Student: The target is an HPt domain-containing protein from Methylobacterium, possibly just one domain of it, and the binder is a 91-residue minibinder.

Target: MRPVYDPGTLTELEGIFGRPRLMDLLDRLRTEIAQRLRAPASDRATLGHDAHTLLSVSGSLGFNELSGRCAEMERACLQGADLTRPLAAAQAAATNAIAAIEILRDRR

Starting binder: SSRAAREAAIARGRENAKAAIKHFKLKNFDVVRELAEGFAKSSNREEYVARVRKKFGSLSESDARKLYKIFVLNGEEFSAYFENFPEGEAQ

The two are predicted to dock like this:
């Protein structure tokens, strides 16, 4: 089973900025997911831009599966390919990411 | 309010710059500003890494990749800080 996030990345970011700031950054990822994937844009240009933003933020936080699914979604938007499977895959990865973020925030 | 949110972003940008200086052993705030400007001019990580390593020859590829991540995650705060203090601060 592939990990939902890379613990090494989160440990490094916590070391640089502290836990409160890391929790804020995880909350930003939850917000980006809600805005860009929970109610996805209907036009390809906007959806592709949203996918690019999500792949960058999620990848930078170590959520590599979500980042990869968003990269696949961006590629499908740019190529005019069918969006059904890439969008569903990104949404599934996002559900796992949100669950992990909730667990991470609950550790006090 | 919008003003309070802006002021908070500026303060976080300053603290983020201090943290970057400490972690990456950077000389001063001016170096952080130049790294942030390089991020704003770059379209992706590979372009960023090449740009900042050309400008700062002692900067490792690993550190440049980490800096890219930091600017992705904190870009608004860095922008807010440096737009309000373009000269930077000696610290």
């Amino acid at each position: 089973m592939r990990p939902v996030y890379d613990p090494g990345t989160l440990t490094e970011l916590e070391g640089i900025f502290g836990r409160p700031r890391l929790m804020d950054l995880l909350d930003r990822l939850r917000t980006e997911i809600a805005q860009r994937l929970r109610a996805p844009a209907s036009d390809r240009a906007t959806l592709g831009h949203d996918a690019h933003t999500l792949l960058s933020v999620s990848g930078s936080l170590g959520f590599n599966e979500l980042s990869g699914r968003c990269a696949e979604m961006e590629r499908a938007c740019l190529q005019g390919a069918d969006l059904t499977r890439p969008l569903a895959a990104a949404q599934a990865a996002a559900t796992n990411a949100i669950a992990a973020i909730e667990i991470l925030r609950d550790r006090r | 309010s919008s003003r309070a949110a802006r002021e908070a972003a500026i303060a976080r940008g300053r603290e983020n710059a201090k943290a970057a200086i400490k972690h990456f052993k950077l000389k001063n705030f001016d170096v952080v500003r130049e790294l942030a400007e390089g991020f704003a001019k770059s379209s992706n990580r590979e372009e960023y890494v090449a740009r900042v390593r050309k400008k700062f020859g002692s900067l490792s590829e690993s550190d440049a990749r980490k800096l890219y991540k930091i600017f992705v995650l904190n870009g608004e705060e860095f922008s807010a800080y440096f737009e309000n203090f373009p000269e930077g601060e000696a610290q």

What is the site like?

Tutor: It is mostly helical. The target offers hydrophobic L13, I16, F17, L25, V57 and L61, along with S56, S60, acidic E12 and basic R21 and R28. The binder faces it with helices 1 and 4. Every structure here is a model, and every effect on binding comes from a calculation rather than an experiment.

Student: What happens with K to R at position 69 and G to E at position 88?

Tutor: This mutant outperforms the start in silico and becomes the current lead. On binder helix 4, K69 pairs with target E12 and rests against S60. R69 keeps both contacts, reaches target T9 and L13, and hydrogen-bonds to the backbone of S60. Binder position 88, in a loop, has no stable target contact either way, so arginine's broader hydrogen-bonding group is the likelier cause, though the replacements are not separated.

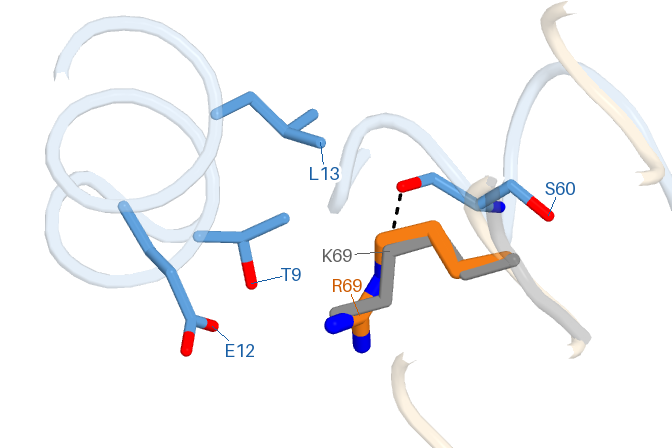
K to R at position 69, with the old side chain gray, the new one orange, and target T9, E12, L13 and S60 blue. Each close-up shows one of several predicted models, with close polar atoms joined by dashes; the description keeps to bonds found in a majority of the models.

Student: And N to L at position 16, on helix 1?

Tutor: Predicted affinity rises, and L16 joins the current lead. Asparagine lies against target F17, while leucine touches both F17 and R21. Binder L73 also gains target V57. A nonpolar side chain probably suits the aromatic ring and arginine's hydrocarbon stem better than an amide does.

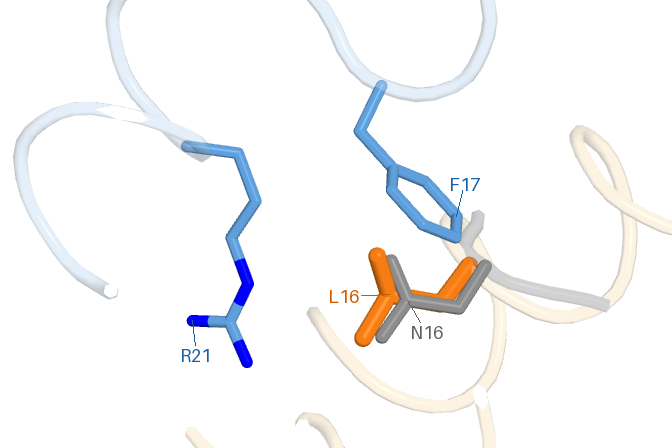
N to L at position 16, beside target F17 and R21.

Student: What about R to M at position 12 with L to V at position 16?

Tutor: Predicted affinity is about level, so neither is kept. On helix 1, M12 lies against target R21 and removes a positive charge from its vicinity, but the shorter V16 only grazes target F17 and R21. A gain and a loss may be cancelling.

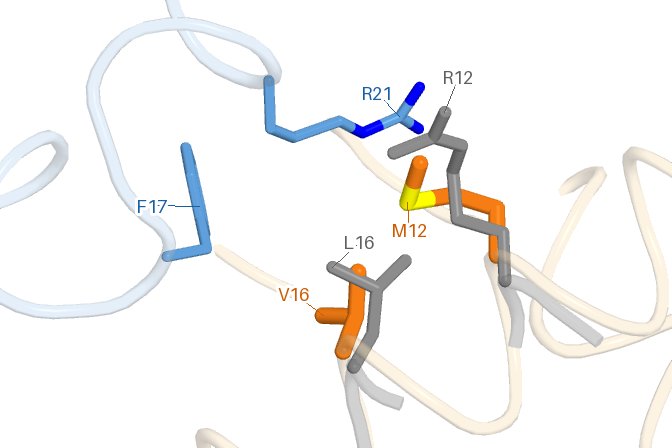
R to M at position 12 and L to V at position 16, near target F17 and R21.

Student: How does A to Y at position 19 fare?

Tutor: It underperforms badly in silico. The helix 1 alanine sits against target F17, whereas tyrosine meets I16 instead. Binder L16, H23 and K66 lose their packing against target R21, I16 and E12, respectively, which suggests that the large ring unsettles the surrounding fit.

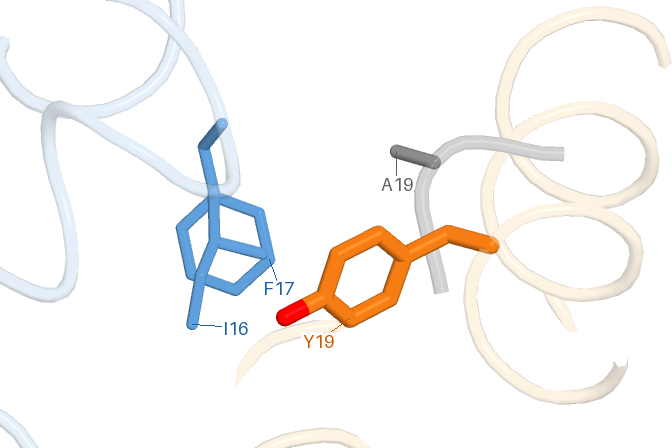
A to Y at position 19, with target I16 and F17.

Student: What does L to F at position 73 do?

Tutor: It is expected to hurt greatly. From helix 4, L73 nestles among target L13, L25, V57, S60 and L61. The mutant cannot be placed reliably on the target, so its contacts are unknown, but a rigid ring may be too bulky for that pocket.

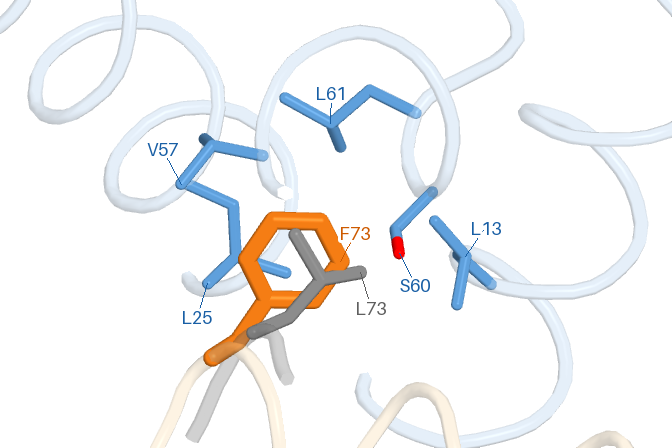
L to F at position 73, among target L13, L25, V57, S60 and L61.

Student: And K to S at position 66, on the same helix?

Tutor: The prediction hardly moves, and K66 stays. Lysine's salt bridge to target E12 gives way to a hydrogen bond from serine, while some binder packing shifts from target F17 toward I16. That salt bridge appears dispensable.

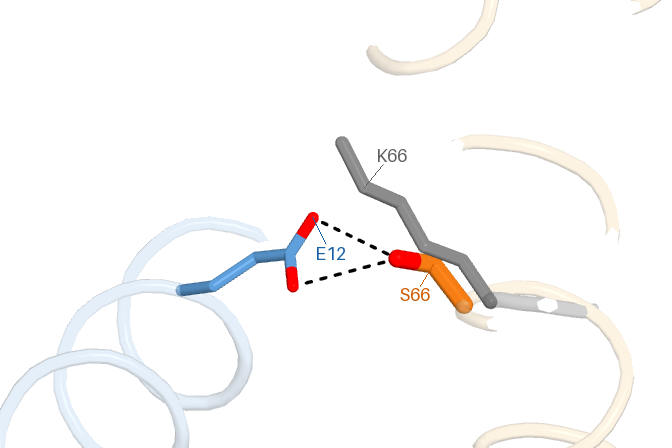
K to S at position 66, next to target E12.

Student: What about L to E at position 16 with H to W at position 23?

Tutor: Predicted affinity falls. Binder E16 still touches target F17 and adds a salt bridge to R21. Further along helix 1, W23 keeps histidine's contact with target I16 and adds G15, while binder L73 loses target V57. The contacts do not readily explain the decline, though stripping water from a glutamate beside a hydrophobic surface could cost more than the bridge repays.

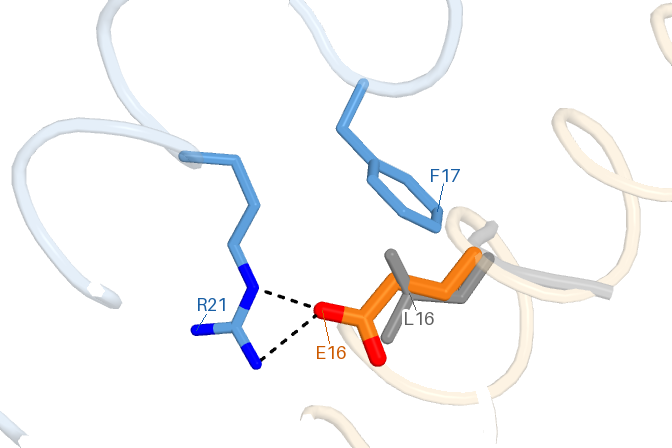
L to E at position 16, beside target F17 and R21.

Student: How about L to V at position 73?

Tutor: It roughly ties with the current lead in silico, so leucine remains. Valine holds on to target L25, S60 and L61 but no longer reaches L13 or V57. The pocket seems to tolerate a somewhat smaller aliphatic group.

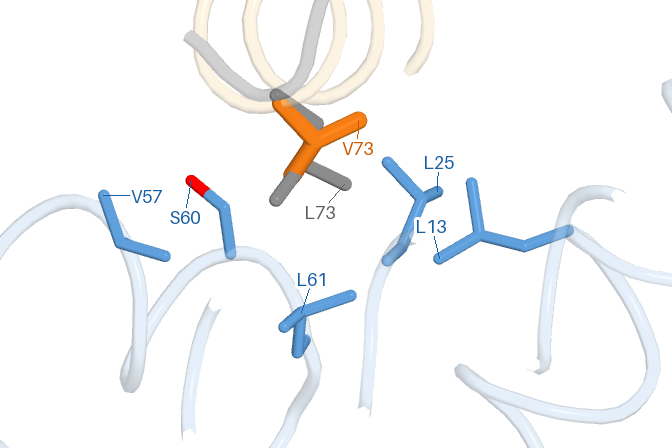
L to V at position 73, among target L13, L25, V57, S60 and L61.

Student: And R to H at position 69 with L to F at position 73?

Tutor: Predicted affinity falls steeply. No trustworthy arrangement emerges to show what becomes of arginine's bonds to target E12 and S60, or of the pocket contacts. F73 alone is already very damaging in the models, so histidine's share is unknown.

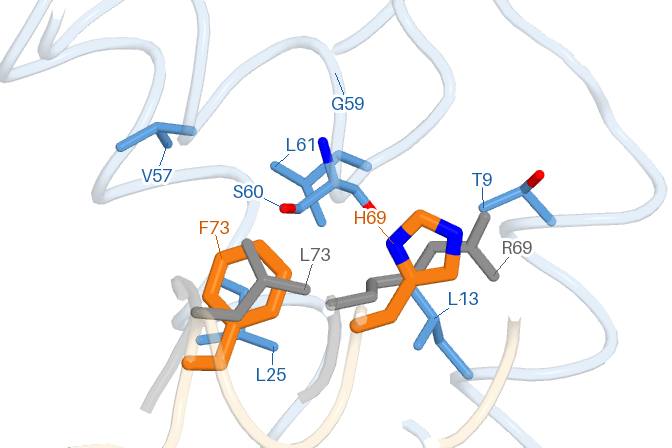
R to H at position 69 and L to F at position 73, with target T9, L13, L25, V57, G59, S60 and L61.

Student: What comes of K to R at position 66 with L to V at position 73?

Tutor: The pair is expected to make little difference and is not adopted. R66 reproduces lysine's packing and salt bridge with target E12, and V73 again touches target L25, S60 and L61. Both replacements preserve the chemistry of their positions.

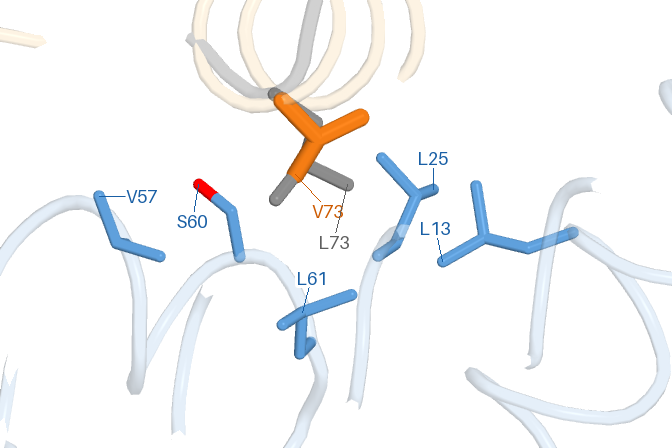
L to V at position 73, facing target L13, L25, V57, S60 and L61.

Student: What about R to M at position 12 with I to V at position 70?

Tutor: This mutant outperforms the current lead in silico and takes its place. M12 trades a likely repulsion with target R21 for packing against it. On helix 4, V70 touches target I16, where isoleucine touches F17. Binder F24 also meets target I16, and R69 gains a hydrogen bond to the backbone of target G59, although binder A19 and R69 lose target F17 and L13, respectively. Charge relief and repacking may both contribute, but M12 brings no net gain alongside V16, and neither replacement appears alone.

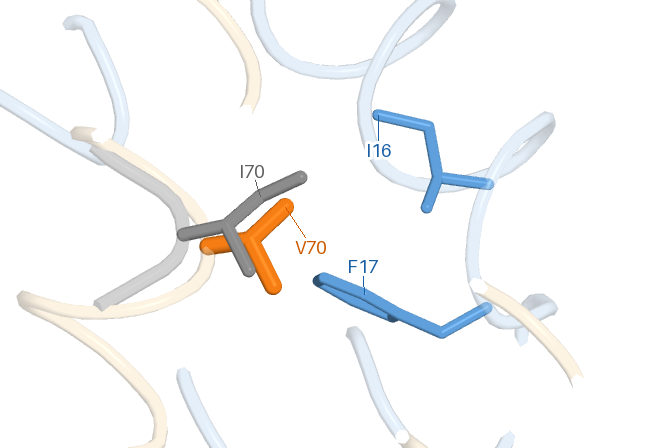
I to V at position 70, near target I16 and F17.

Student: How do H to K at position 23 and E to D at position 77 fare?

Tutor: They are expected to hurt substantially. On helix 4, E77 forms salt bridges with both target R21 and R28, but the shorter aspartate keeps only R21. Binder K23 still touches target I16, bringing a charge near a hydrophobic side chain. Either change could be responsible.

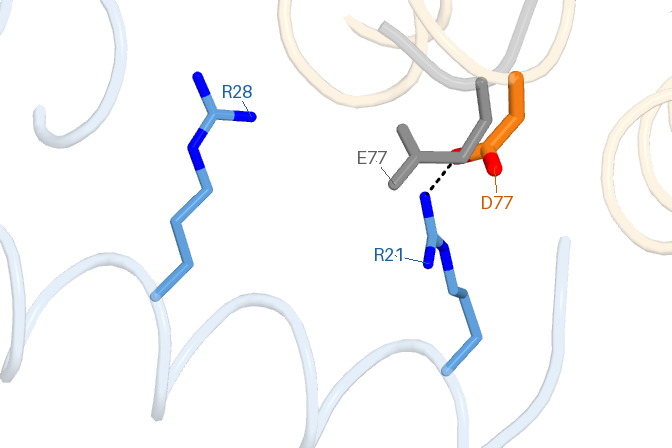
E to D at position 77, with target R21 and R28.

Student: And H to M at position 23 with R to L at position 69?

Tutor: The mutant underperforms by a wide margin in silico. Its placement is too uncertain to read contacts from. Leucine's side chain cannot make arginine's hydrogen bonds to the backbone of target G59 and S60, a plausible cost, but replacing histidine beside target I16 may matter too.

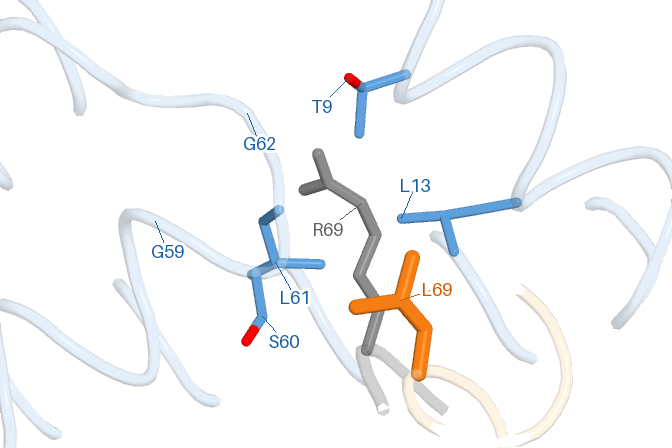
R to L at position 69, with target T9, L13, G59, S60, L61 and G62.

Student: What of L to W at position 16 with H to L at position 23?

Tutor: There is a large fall in predicted affinity. W16 still meets target F17 and R21, and L23 still meets target I16. Around them, binder M12, F24 and L73 lose target R21, I16 and V57, respectively, while binder V70 and N74 gain target F17. The new shapes may disturb their neighbours, so hydrophobicity alone seems insufficient.

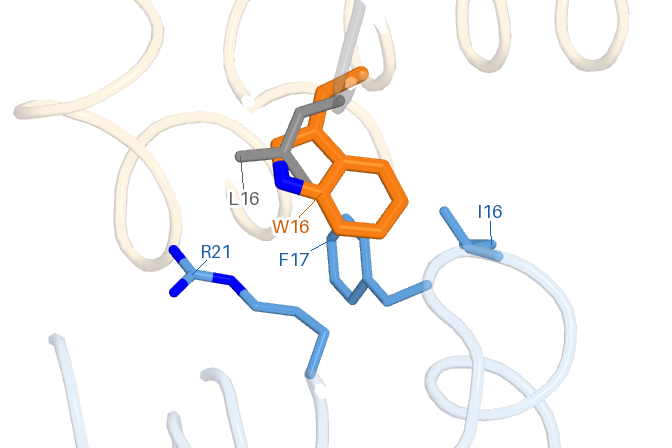
L to W at position 16, near target I16, F17 and R21.

Student: What about H to Q at position 23 with V to R at position 72?

Tutor: That combination underperforms in silico. On helix 4, V72 rests against target S56 and S60, and arginine exchanges this packing for a hydrogen bond to S56. Q23 keeps target I16, but binder F24 loses it and L73 loses target V57. The new bond may not make up for the looser packing.

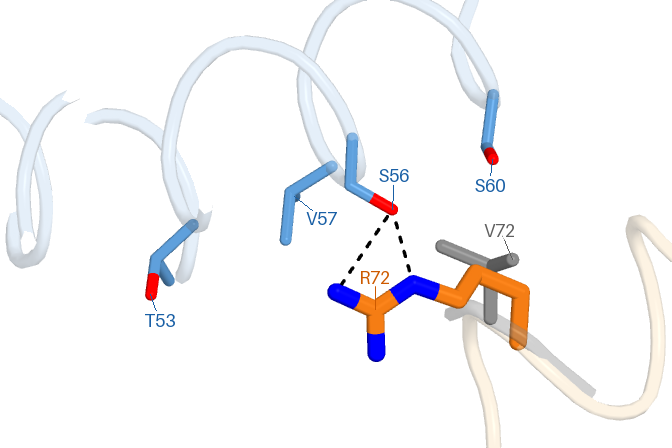
V to R at position 72, with target T53, S56, V57 and S60.

Student: And L to K at position 73 with E to I at position 77?

Tutor: Predicted affinity falls sharply. The modelled complex is unreliable, so only chemistry suggests why. Lysine would put a charge into leucine's hydrophobic pocket, and isoleucine cannot replace glutamate's salt bridges to target R21 and R28.

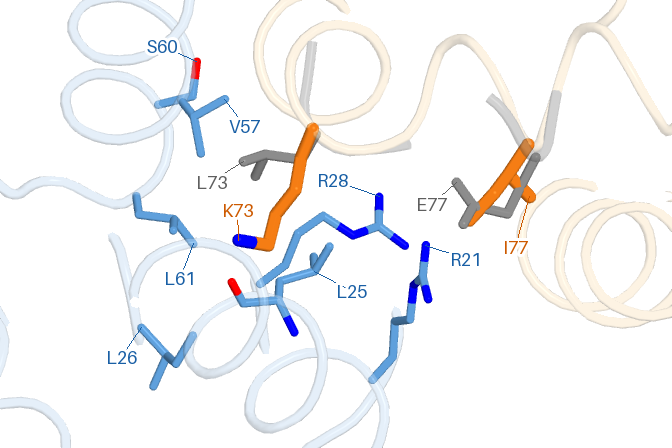
L to K at position 73 and E to I at position 77, laid onto the current lead's pose, with target R21, L25, L26, R28, V57, S60 and L61.

Student: How does K to S at position 66 do with L to G at position 73?

Tutor: The pair is expected to hurt. S66 again hydrogen-bonds to target E12, while glycine leaves the pocket unfilled and merely brushes target R21, L25 and R28. Binder R69 gains a salt bridge to target E12 but loses its bonds to the target backbone. Since S66 alone is about neutral in an earlier lead, glycine is the likelier cause.

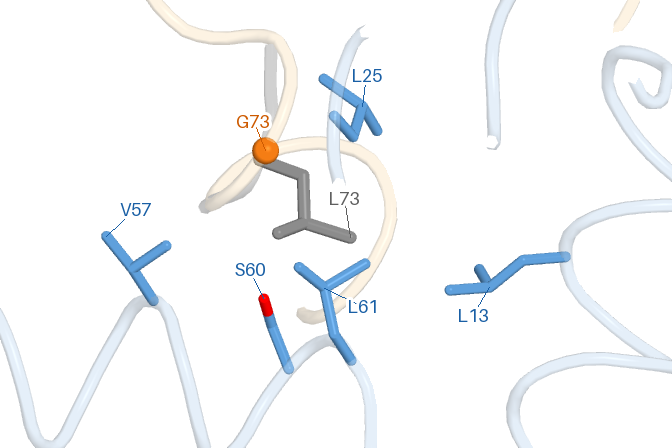
L to G at position 73, among target L13, L25, V57, S60 and L61.

Student: What happens with L to P at position 16 and E to K at position 77?

Tutor: In silico, this mutant underperforms heavily. Proline loses target F17, scarcely reaches R21 and may distort helix 1. K77 gives up the salt bridges and sets a positive charge beside target R21. Both plausibly contribute.

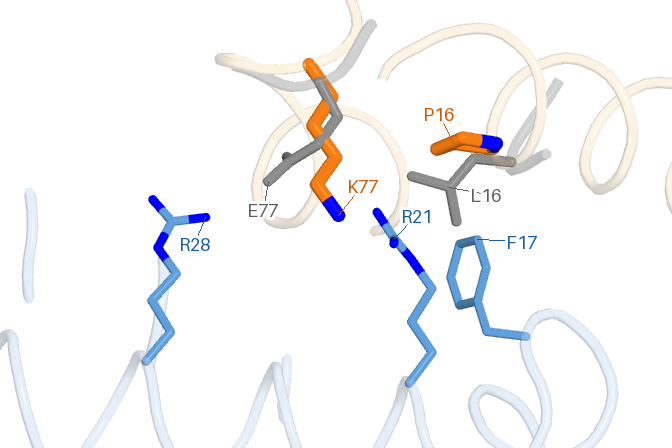
L to P at position 16 and E to K at position 77, with target F17, R21 and R28.

Student: Which design comes out best overall?

Tutor: The current lead, carrying M12, L16, R69, V70 and E88. It far outperforms the start in silico, and its interface is predicted with confidence.

Final binder: SSRAAREAAIAMGRELAKAAIKHFKLKNFDVVRELAEGFAKSSNREEYVARVRKKFGSLSESDARKLYRVFVLNGEEFSAYFENFPEEEAQ

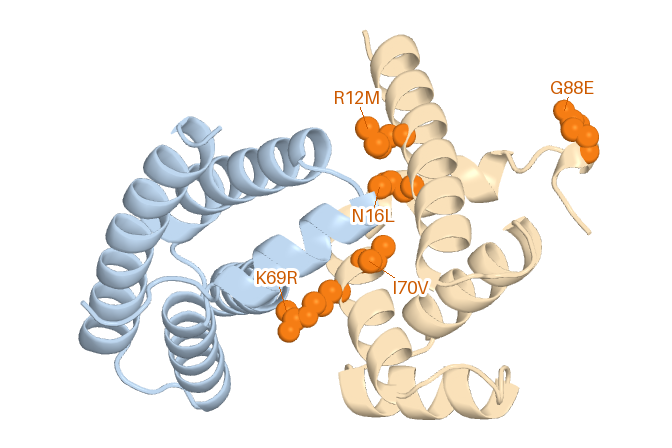
The whole final complex, with the target pale blue, the binder pale orange and the side chains that differ from the start as orange spheres.

Student: So what does this target want from a binder?

Tutor: On helix 4, the predictions favor an aliphatic residue at position 73, leucine or valine, in the pocket around target L25 and L61. They also favor R69 for bonding to the target backbone, E77 for pairing with target R21 and R28, and compact valines at 70 and 72, though that evidence comes from paired replacements. Position 66 is permissive, accepting lysine, arginine or serine opposite target E12.

On helix 1, they favor leucine at 16 against target F17 and R21, and small alanine over tyrosine at 19. Uncharged M12 is favored together with V70. Binder H23 and F24 cover target I16, and every mutant replacing H23 underperforms, though always with a second change.

The predictions argue against aromatic bulk at 19 or 73. With less certainty about individual causes, they also disfavor glycine or lysine at 73, a charge, proline or tryptophan at 16, and shortening, removing or reversing the acidic side chain at 77.